What a minibinder needs to bind Alba from Ignicoccus

The binder covered a largely hydrophobic surface formed by one helix of the target and the strands beside it, with polar and charged side chains around the rim. The target was Alba, a DNA/RNA-binding protein from Ignicoccus, and the binder was a helical protein of 64 residues.

Target sequence: MTKEVIVVRDKPVSEYVLNAVVAFNSGAEEVEIVGRGRYISKAVVVFNRLRERLEETLKVVNVEIGSEESRRGRPVAYIKIRVTQGL

Starting binder: MNEKEIKDALFSQIDEKDIPPHMKPVLEALIKVIAKKTLEEQLKQIERTVKVFKEVDLPPNFLQ

Predicted starting complex, target first:
């Protein structure tokens, strides 16, 4: 199973969406969109834009919202959205 | 738990008015994904999600 991981940071939303599409066209079976801390909202925007573009062909395999501790012990929230092109 | 029960469990602890509109589709997807899990996994995921929304130090941009 091939999975491409896209970690959302400072690049434009459109670039992350294009990367996801290119990954699928290049044979990736799943794409995982990851956002941490201040990037969670932007990761959600990337997912919403990808969903609008692919419509019914996009299938959500998993969504995880949680937190993990930073090196200083402070919790950092994250979102991980795993998608595939399904029938 | 079915999707309605999962939604009710989440929103008994999270104020729905605090949820940005752009997050609504991903939260709906989260609820559907949780509904497919075992009860033990459902309860863990619900608790984890609630914890994130209730953490005192959530960054201001987390929900935007």
């Amino acid at each position: 199973m091939t999975k491409e991981v896209i970690v959302v940071r400072d690049k434009p939303v459109s670039e992350y969406v294009l990367n996801a599409v290119v990954a699928f066209n290049s044979g990736a079976e799943e794409v995982e969109i990851v956002g941490r801390g201040r990037y969670i909202s932007k990761a959600v925007v990337v997912f919403n834009r990808l969903r609008e573009r692919l419509e019914e062909t996009l299938k959500v395999v998993n969504v995880e919202i949680g937190s993990e501790e930073s090196r200083r012990g402070r919790p950092v929230a994250y979102i991980k959205i795993r998608v595939t092109q399904g029938l | 738990m079915n999707e309605k029960e999962i939604k009710d469990a989440l929103f008994s602890q999270i104020d729905e008015k605090d949820i940005p509109p752009h997050m609504k589709p991903v939260l709906e997807a989260l609820i559907k994904v949780i509904a497919k899990k075992t009860l033990e996994e459902q309860l863990k995921q619900i608790e984890r999600t609630v914890k994130v929304f209730k953490e005192v130090d959530l960054p201001p941009n987390f929900l935007q």

All structures and outcomes here were computed, with each verdict resting on a predicted interface and none on an experiment.

In the starting model, the binder's second helix lay against the target's helix and strands, with Val26 in a hydrophobic pocket between them. Its third helix ran along target Ile65 and Gly66. Every change below was made in the binder, and each mutant was compared with the baseline, the best design up to that point.

1. Gln64Asn shortened the binder's last residue, which only grazed target Ser41. Predicted affinity stayed about the same, and the baseline was kept. Asn64 found no stable partner, so in this setting neither amide seemed to contribute much.

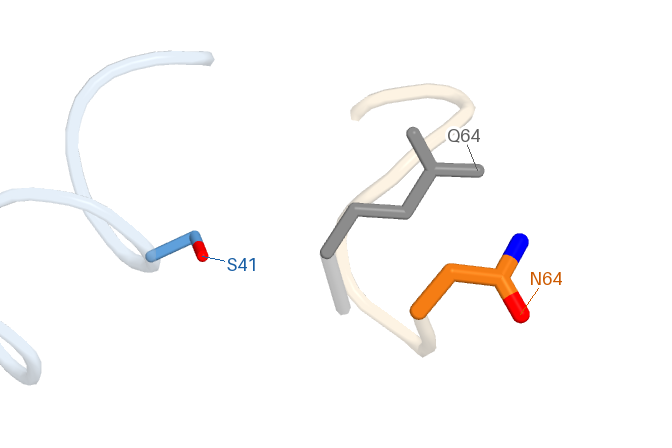
Gln64Asn near target Ser41, with the old side chain in gray, the new one in orange and target residues in blue. Throughout, dashed lines are the polar contacts of just the one model drawn; the text counts only contacts that most of the models share.

2. Val52Arg replaced a third-helix residue that rested on target Ile65 and Gly66. The modelled interaction got much weaker, and the change was dropped. The binder could no longer be placed reliably. A long, charged side chain probably could not fit where valine had lain close against the strand.

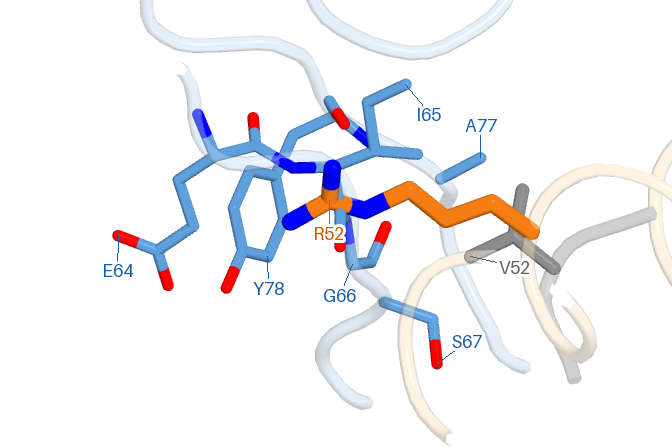
Val52Arg overlaid on the baseline pose, near target Ile65, Gly66 and Ala77.

3. Arg48Ala truncated a third-helix residue that formed a salt bridge with target Glu64 and leaned on Ile65 and Gly66. The change was expected neither to help nor to hurt, so arginine stayed. Ala48 lost the bridge and only brushed the strand. The ion pair was apparently dispensable, as exposed ones often are when water competes for both charges.

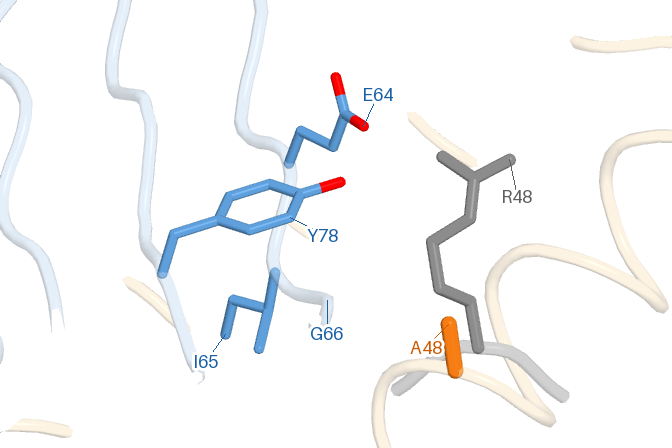
Arg48Ala beside target Glu64, Ile65 and Gly66.

4. His22Gln/Pro25Ser/Arg48Tyr/Thr49Val altered both contacting helices. Binder His22 had hydrogen-bonded to target Ser41, packed on Val44 and made a backbone hydrogen bond to Asn48, while binder Pro25 skimmed target Asn48 and Arg51. Binder Arg48 and Thr49 both lay on target Ile65, the arginine also bridging to Glu64. Predicted affinity fell sharply, and the set was discarded. No dependable pose emerged. Losing the well-connected histidine was a plausible cause, though no mutant tested it alone.

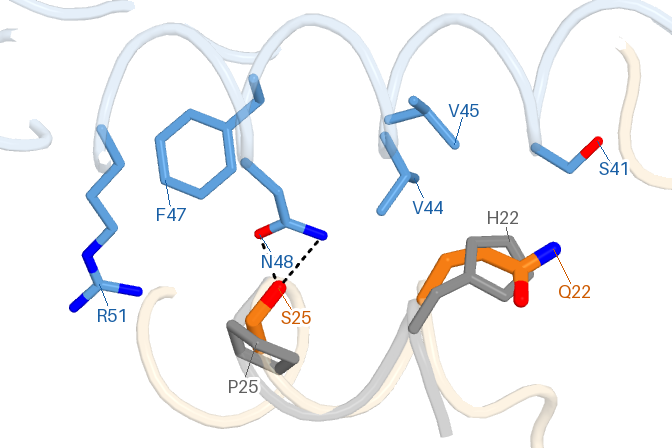
His22Gln and Pro25Ser with target Ser41, Val44, Asn48 and Arg51.

5. Val33Leu/Lys37Leu/Leu58Trp/Gln64Asn changed the second helix and several loop positions. Binder Val33 had packed on target Asn62, which Lys37 just reached; binder Leu58 had no steady partner, and Gln64 grazed target Ser41. The combination was expected to reduce affinity greatly and was not kept. Leu33 extended to target Val63, Trp58 reached target Ile40, and binder Arg48 gained hydrogen bonds, while Leu37 and Asn64 made no lasting contact. Binder Val26, however, lost target Ile79. The additions may have come at the cost of a snug fit in the pocket.

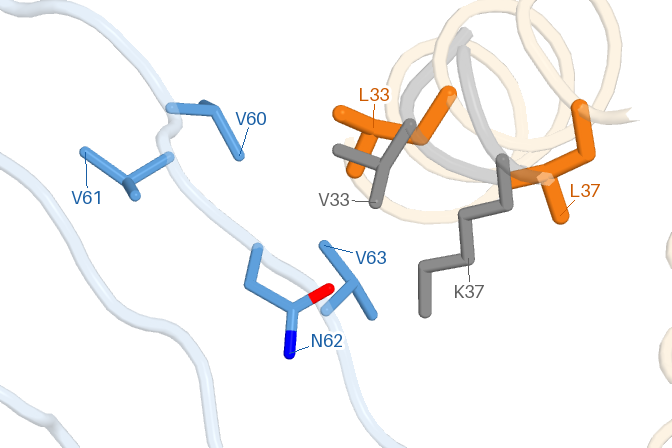
Val33Leu and Lys37Leu near target Asn62 and Val63.

6. Val26Ile/Val33Gln/Arg48Tyr/Asn61Leu included the pocket residue, which touched target Val44, Phe47, Val63, Ile79 and Ile81. Binder Val33 lay on target Asn62, binder Arg48 lay along the strand at target Glu64 to Gly66, and binder Asn61 had no regular partner. The modelled interaction became far weaker, leaving the baseline unchanged. The binder shifted: Ile26 missed target Ile79, His22 left target Val44, and Tyr48 made no salt bridge. Despite new contacts from the third helix, the larger isoleucine may have unseated the second, although the other changes could share the blame.

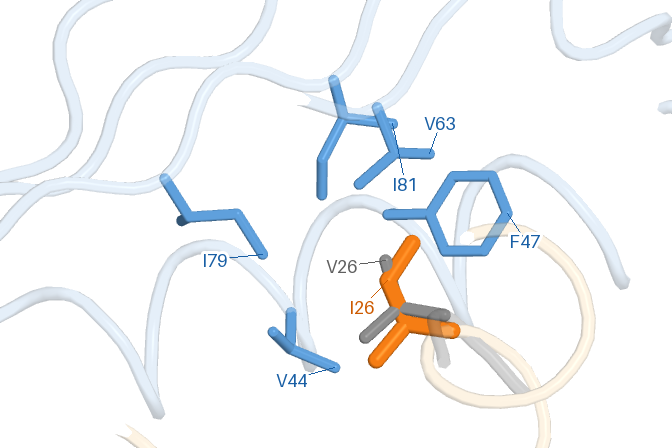
Val26Ile among target Val44, Phe47, Val63, Ile79 and Ile81.

7. Pro25Val/Val26Ser/Arg48Leu/Gln64Arg changed the same pocket residue, its neighbor near target Asn48 and Arg51, the arginine paired with target Glu64, and the terminal residue near target Ser41. This mutant was expected to hurt badly and was set aside. Its placement on the target was uncertain. Serine was the likeliest culprit, since a small hydroxyl group suits a hydrophobic pocket poorly, but its effect was not isolated.

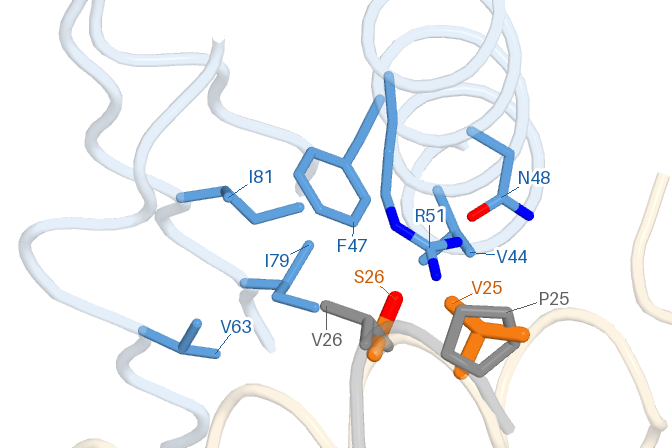
Val26Ser and Pro25Val overlaid on the baseline pose, with target Val44, Phe47, Asn48 and Arg51.

8. Phe62Tyr added a hydroxyl to a ring in the binder's C-terminal tail that made only glancing contact with target Ser41. Predicted affinity rose, and this mutant became the baseline. The pose shifted and Tyr62 packed on target Val45. Binder Leu58 now met target Ile40, and the backbone of binder Pro59 hydrogen-bonded to target Ser41. The gain probably came from the tail settling onto the target, as the hydroxyl itself showed no hydrogen bond to it.

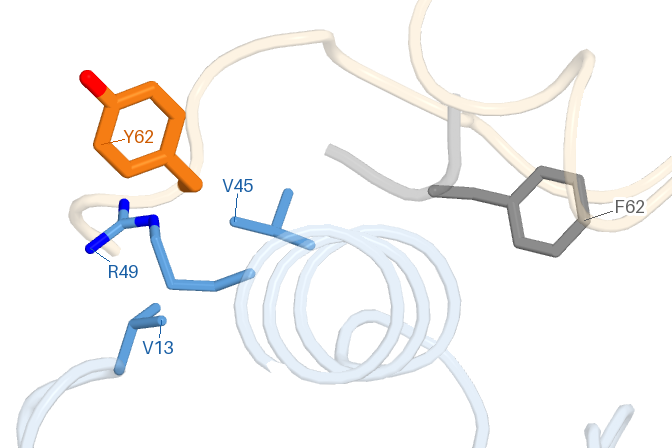
Phe62Tyr near target Val13, Val45 and Arg49, with the old binder overlaid on the new pose.

9. Gln45Ile/Val52Phe/Leu58Asn/Pro59Leu involved the third helix and the tail. Binder Gln45 had brushed target Ile65, and binder Val52 sat on target Ile65, Gly66 and Ala77. Binder Leu58 and Pro59 contacted target Ile40 and Ser41, respectively. The modelled interaction got weaker, so none of these was carried forward. Phe52 touched target Ile40 and Ile65 but not Gly66 or Ala77, and Asn58 gave up target Ile40. Leu59 kept the backbone bond, while Ile45 had no steady contact. Poorer hydrophobic fit at binder positions 52 and 58 could explain the decline.

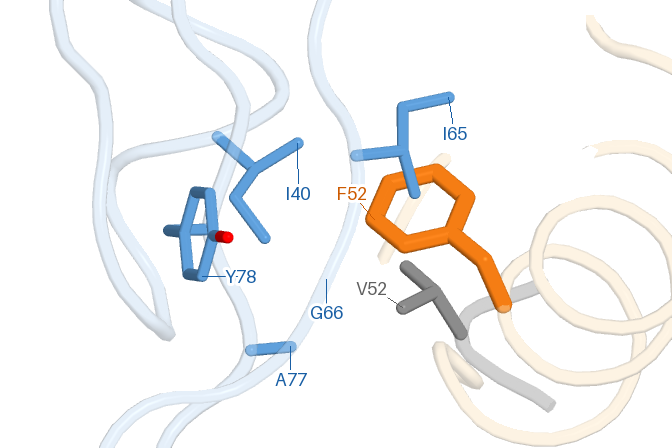
Val52Phe with target Ile40, Ile65, Gly66 and Ala77.

10. Pro25Leu changed a second-helix residue that lightly touched target Asn48 and Arg51. It was expected to reduce affinity, and proline was retained. Leu25 packed on target Phe47, and binder Tyr62 gained contact with target Ser41, so the contacts did not explain the loss. Proline may have helped shape the start of the helix.

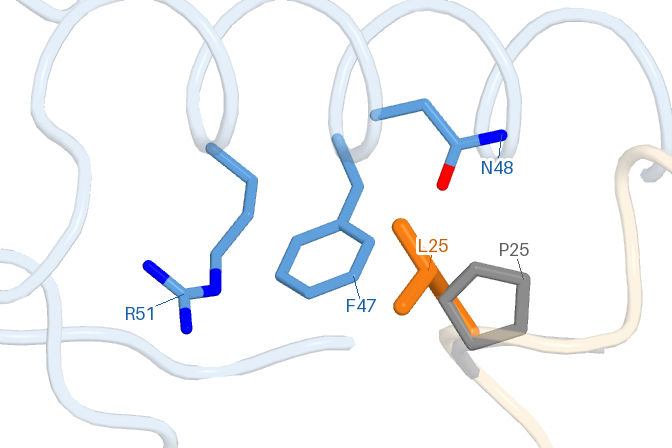
Pro25Leu beside target Phe47, Asn48 and Arg51.

11. Pro59Lys replaced the tail residue whose backbone hydrogen-bonded to target Ser41. The modelled interaction got stronger, making this the new baseline. Lys59 kept that bond, binder Leu58 added its own backbone bond to target Ser41, and binder Val56 packed on target Ile40. The lysine made no salt bridge with the target, so the benefit may have come from letting the neighboring tail residues lie closer.

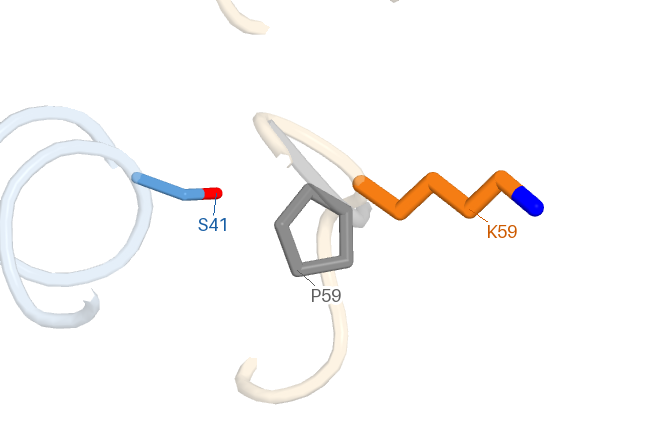
Pro59Lys next to target Ser41.

12. Ala29Glu/Thr38Pro/Tyr62Phe/Gln64Asn came next. Binder Ala29 had rested on target Val60, and binder Thr38 had no stable contact. Binder Tyr62 by then lay on target Lys42, and binder Gln64 grazed target Val13 and Arg49. Together the changes were expected to enhance affinity, and all entered the baseline. Glu29 kept its packing and formed a salt bridge with target Arg51, while Pro38 stayed out of the interface. Phe62 packed on target Val13, Lys42 and Val45. Asn64 lay on target Pro12 and hydrogen-bonded to Lys42 and the backbones of Asp10 and Val13. No single change could be credited. Gln64Asn had been neutral in mutant 1, so its new contacts probably depended on the repositioned tail.

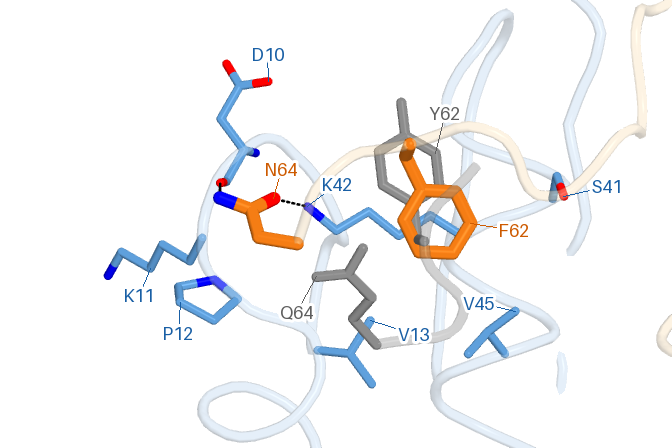
Tyr62Phe and Gln64Asn near target Asp10, Pro12, Val13, Lys42 and Val45, with the old binder overlaid on the new pose.

13. Val56Asn put an amide in place of a loop residue that packed on target Ile40. Predicted affinity fell steeply, and valine stayed. Asn56 made no steady contact, binder Thr49 and Phe53 lost target Ile65, and binder His22 lost target Val45. These wider losses suggested that the valine helped brace the third helix against the target.

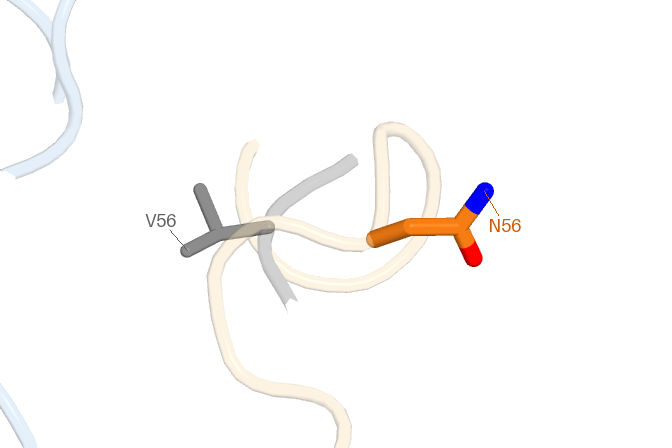
Val56Asn, with the old binder overlaid on the new pose and no target residue near enough to draw.

14. Val26Tyr changed only the residue enclosed by target Val44, Phe47, Val63, Ile79 and Ile81. The change was expected to hurt severely and was rejected. No trustworthy pose remained, most likely because the pocket had no room for an aromatic ring. Together with the isoleucine and serine mutants, this pointed to tight limits on size and polarity.

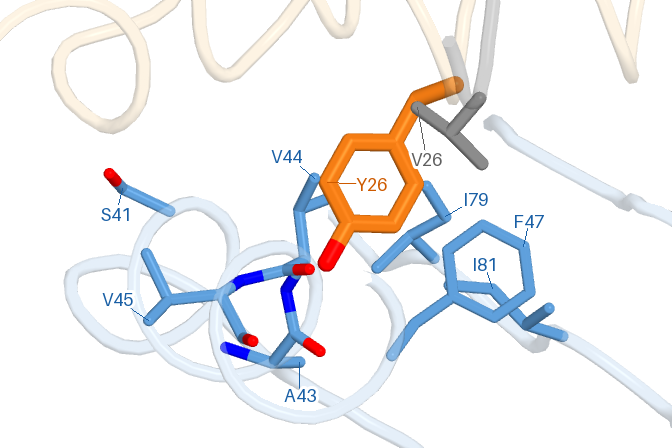
Val26Tyr overlaid on the baseline pose, among target Val44, Phe47, Ile79 and Ile81.

15. His22Gln/Glu29Lys/Phe53Tyr/Asn64Ser ranged across the interface. Binder His22 contacted the target helix from Ser41 to Asn48, and binder Glu29 paired with target Arg51. Binder Phe53 packed on target Ile65, and binder Asn64 engaged the target's Asp10 to Val13 stretch and Lys42. The modelled interaction weakened greatly, and the baseline stood. The pose was too uncertain for its contacts to be read. Lys29 would have faced a like charge, and serine might not span asparagine's hydrogen bonds, but the effects could not be separated.

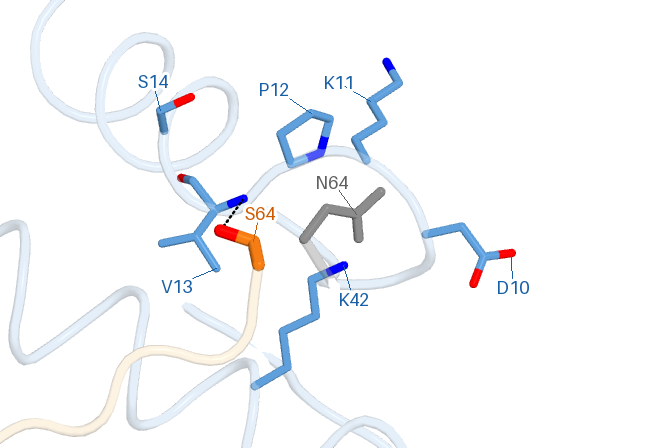
Asn64Ser near target Asp10, Pro12, Val13 and Lys42.

16. Leu58Ala trimmed the tail residue that packed on target Ile40 and made a backbone hydrogen bond to Ser41. Predicted affinity dropped a long way, so leucine was kept. The binder moved, leaving Ala58 just within reach of target Ala77. Binder Thr49 and Phe53 again lost target Ile65, and His22 lost target Val45; a restored salt bridge from binder Arg48 to target Glu64 did not compensate. Alanine has the same backbone groups, so leucine's side chain had probably held them in position.

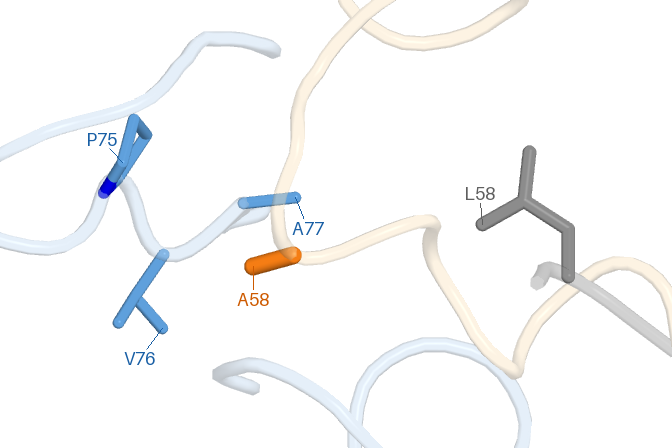
Leu58Ala near target Pro75, Val76 and Ala77, with the old binder overlaid on the new pose.

The best design overall was mutant 12, which differed from the start by Ala29Glu/Thr38Pro/Pro59Lys/Gln64Asn, position 62 having returned to phenylalanine. Its predicted affinity was far higher than that of the starting binder, and its interface was modelled with confidence.

Final binder: MNEKEIKDALFSQIDEKDIPPHMKPVLEELIKVIAKKPLEEQLKQIERTVKVFKEVDLKPNFLN

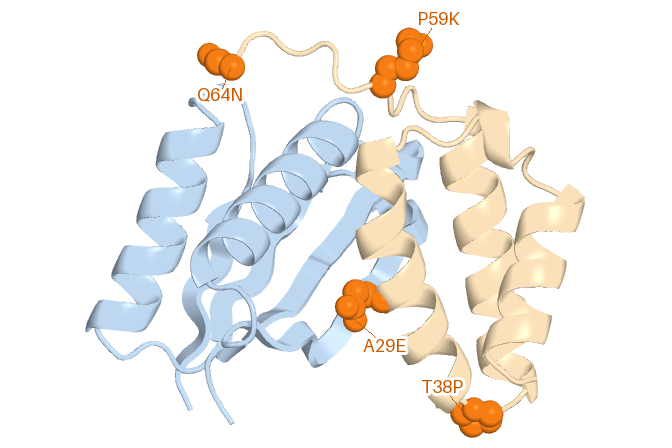
The whole final complex, with the target in pale blue, the binder in pale orange and side chains that differ from the start as orange spheres.

For this target, the predictions favored compact hydrophobic side chains at the center: valine at binder position 26 for the pocket around target Phe47, and valine at 52 against target Ile65 and Gly66. They also favored a tail lying along the target, with binder Val56 and Leu58 on target Ile40, backbone hydrogen bonds to target Ser41, lysine over proline at binder position 59, and an aromatic ring at 62. At the rim, binder His22, Glu29 and Asn64 supplied polar contacts in the best model, though their individual worth there was untested. The salt bridge from binder Arg48 appeared optional. The predictions argued against bulky or polar residues at binder positions 26 and 52, against making 56 polar or 58 small, and against replacing Pro25 with leucine merely to add contact.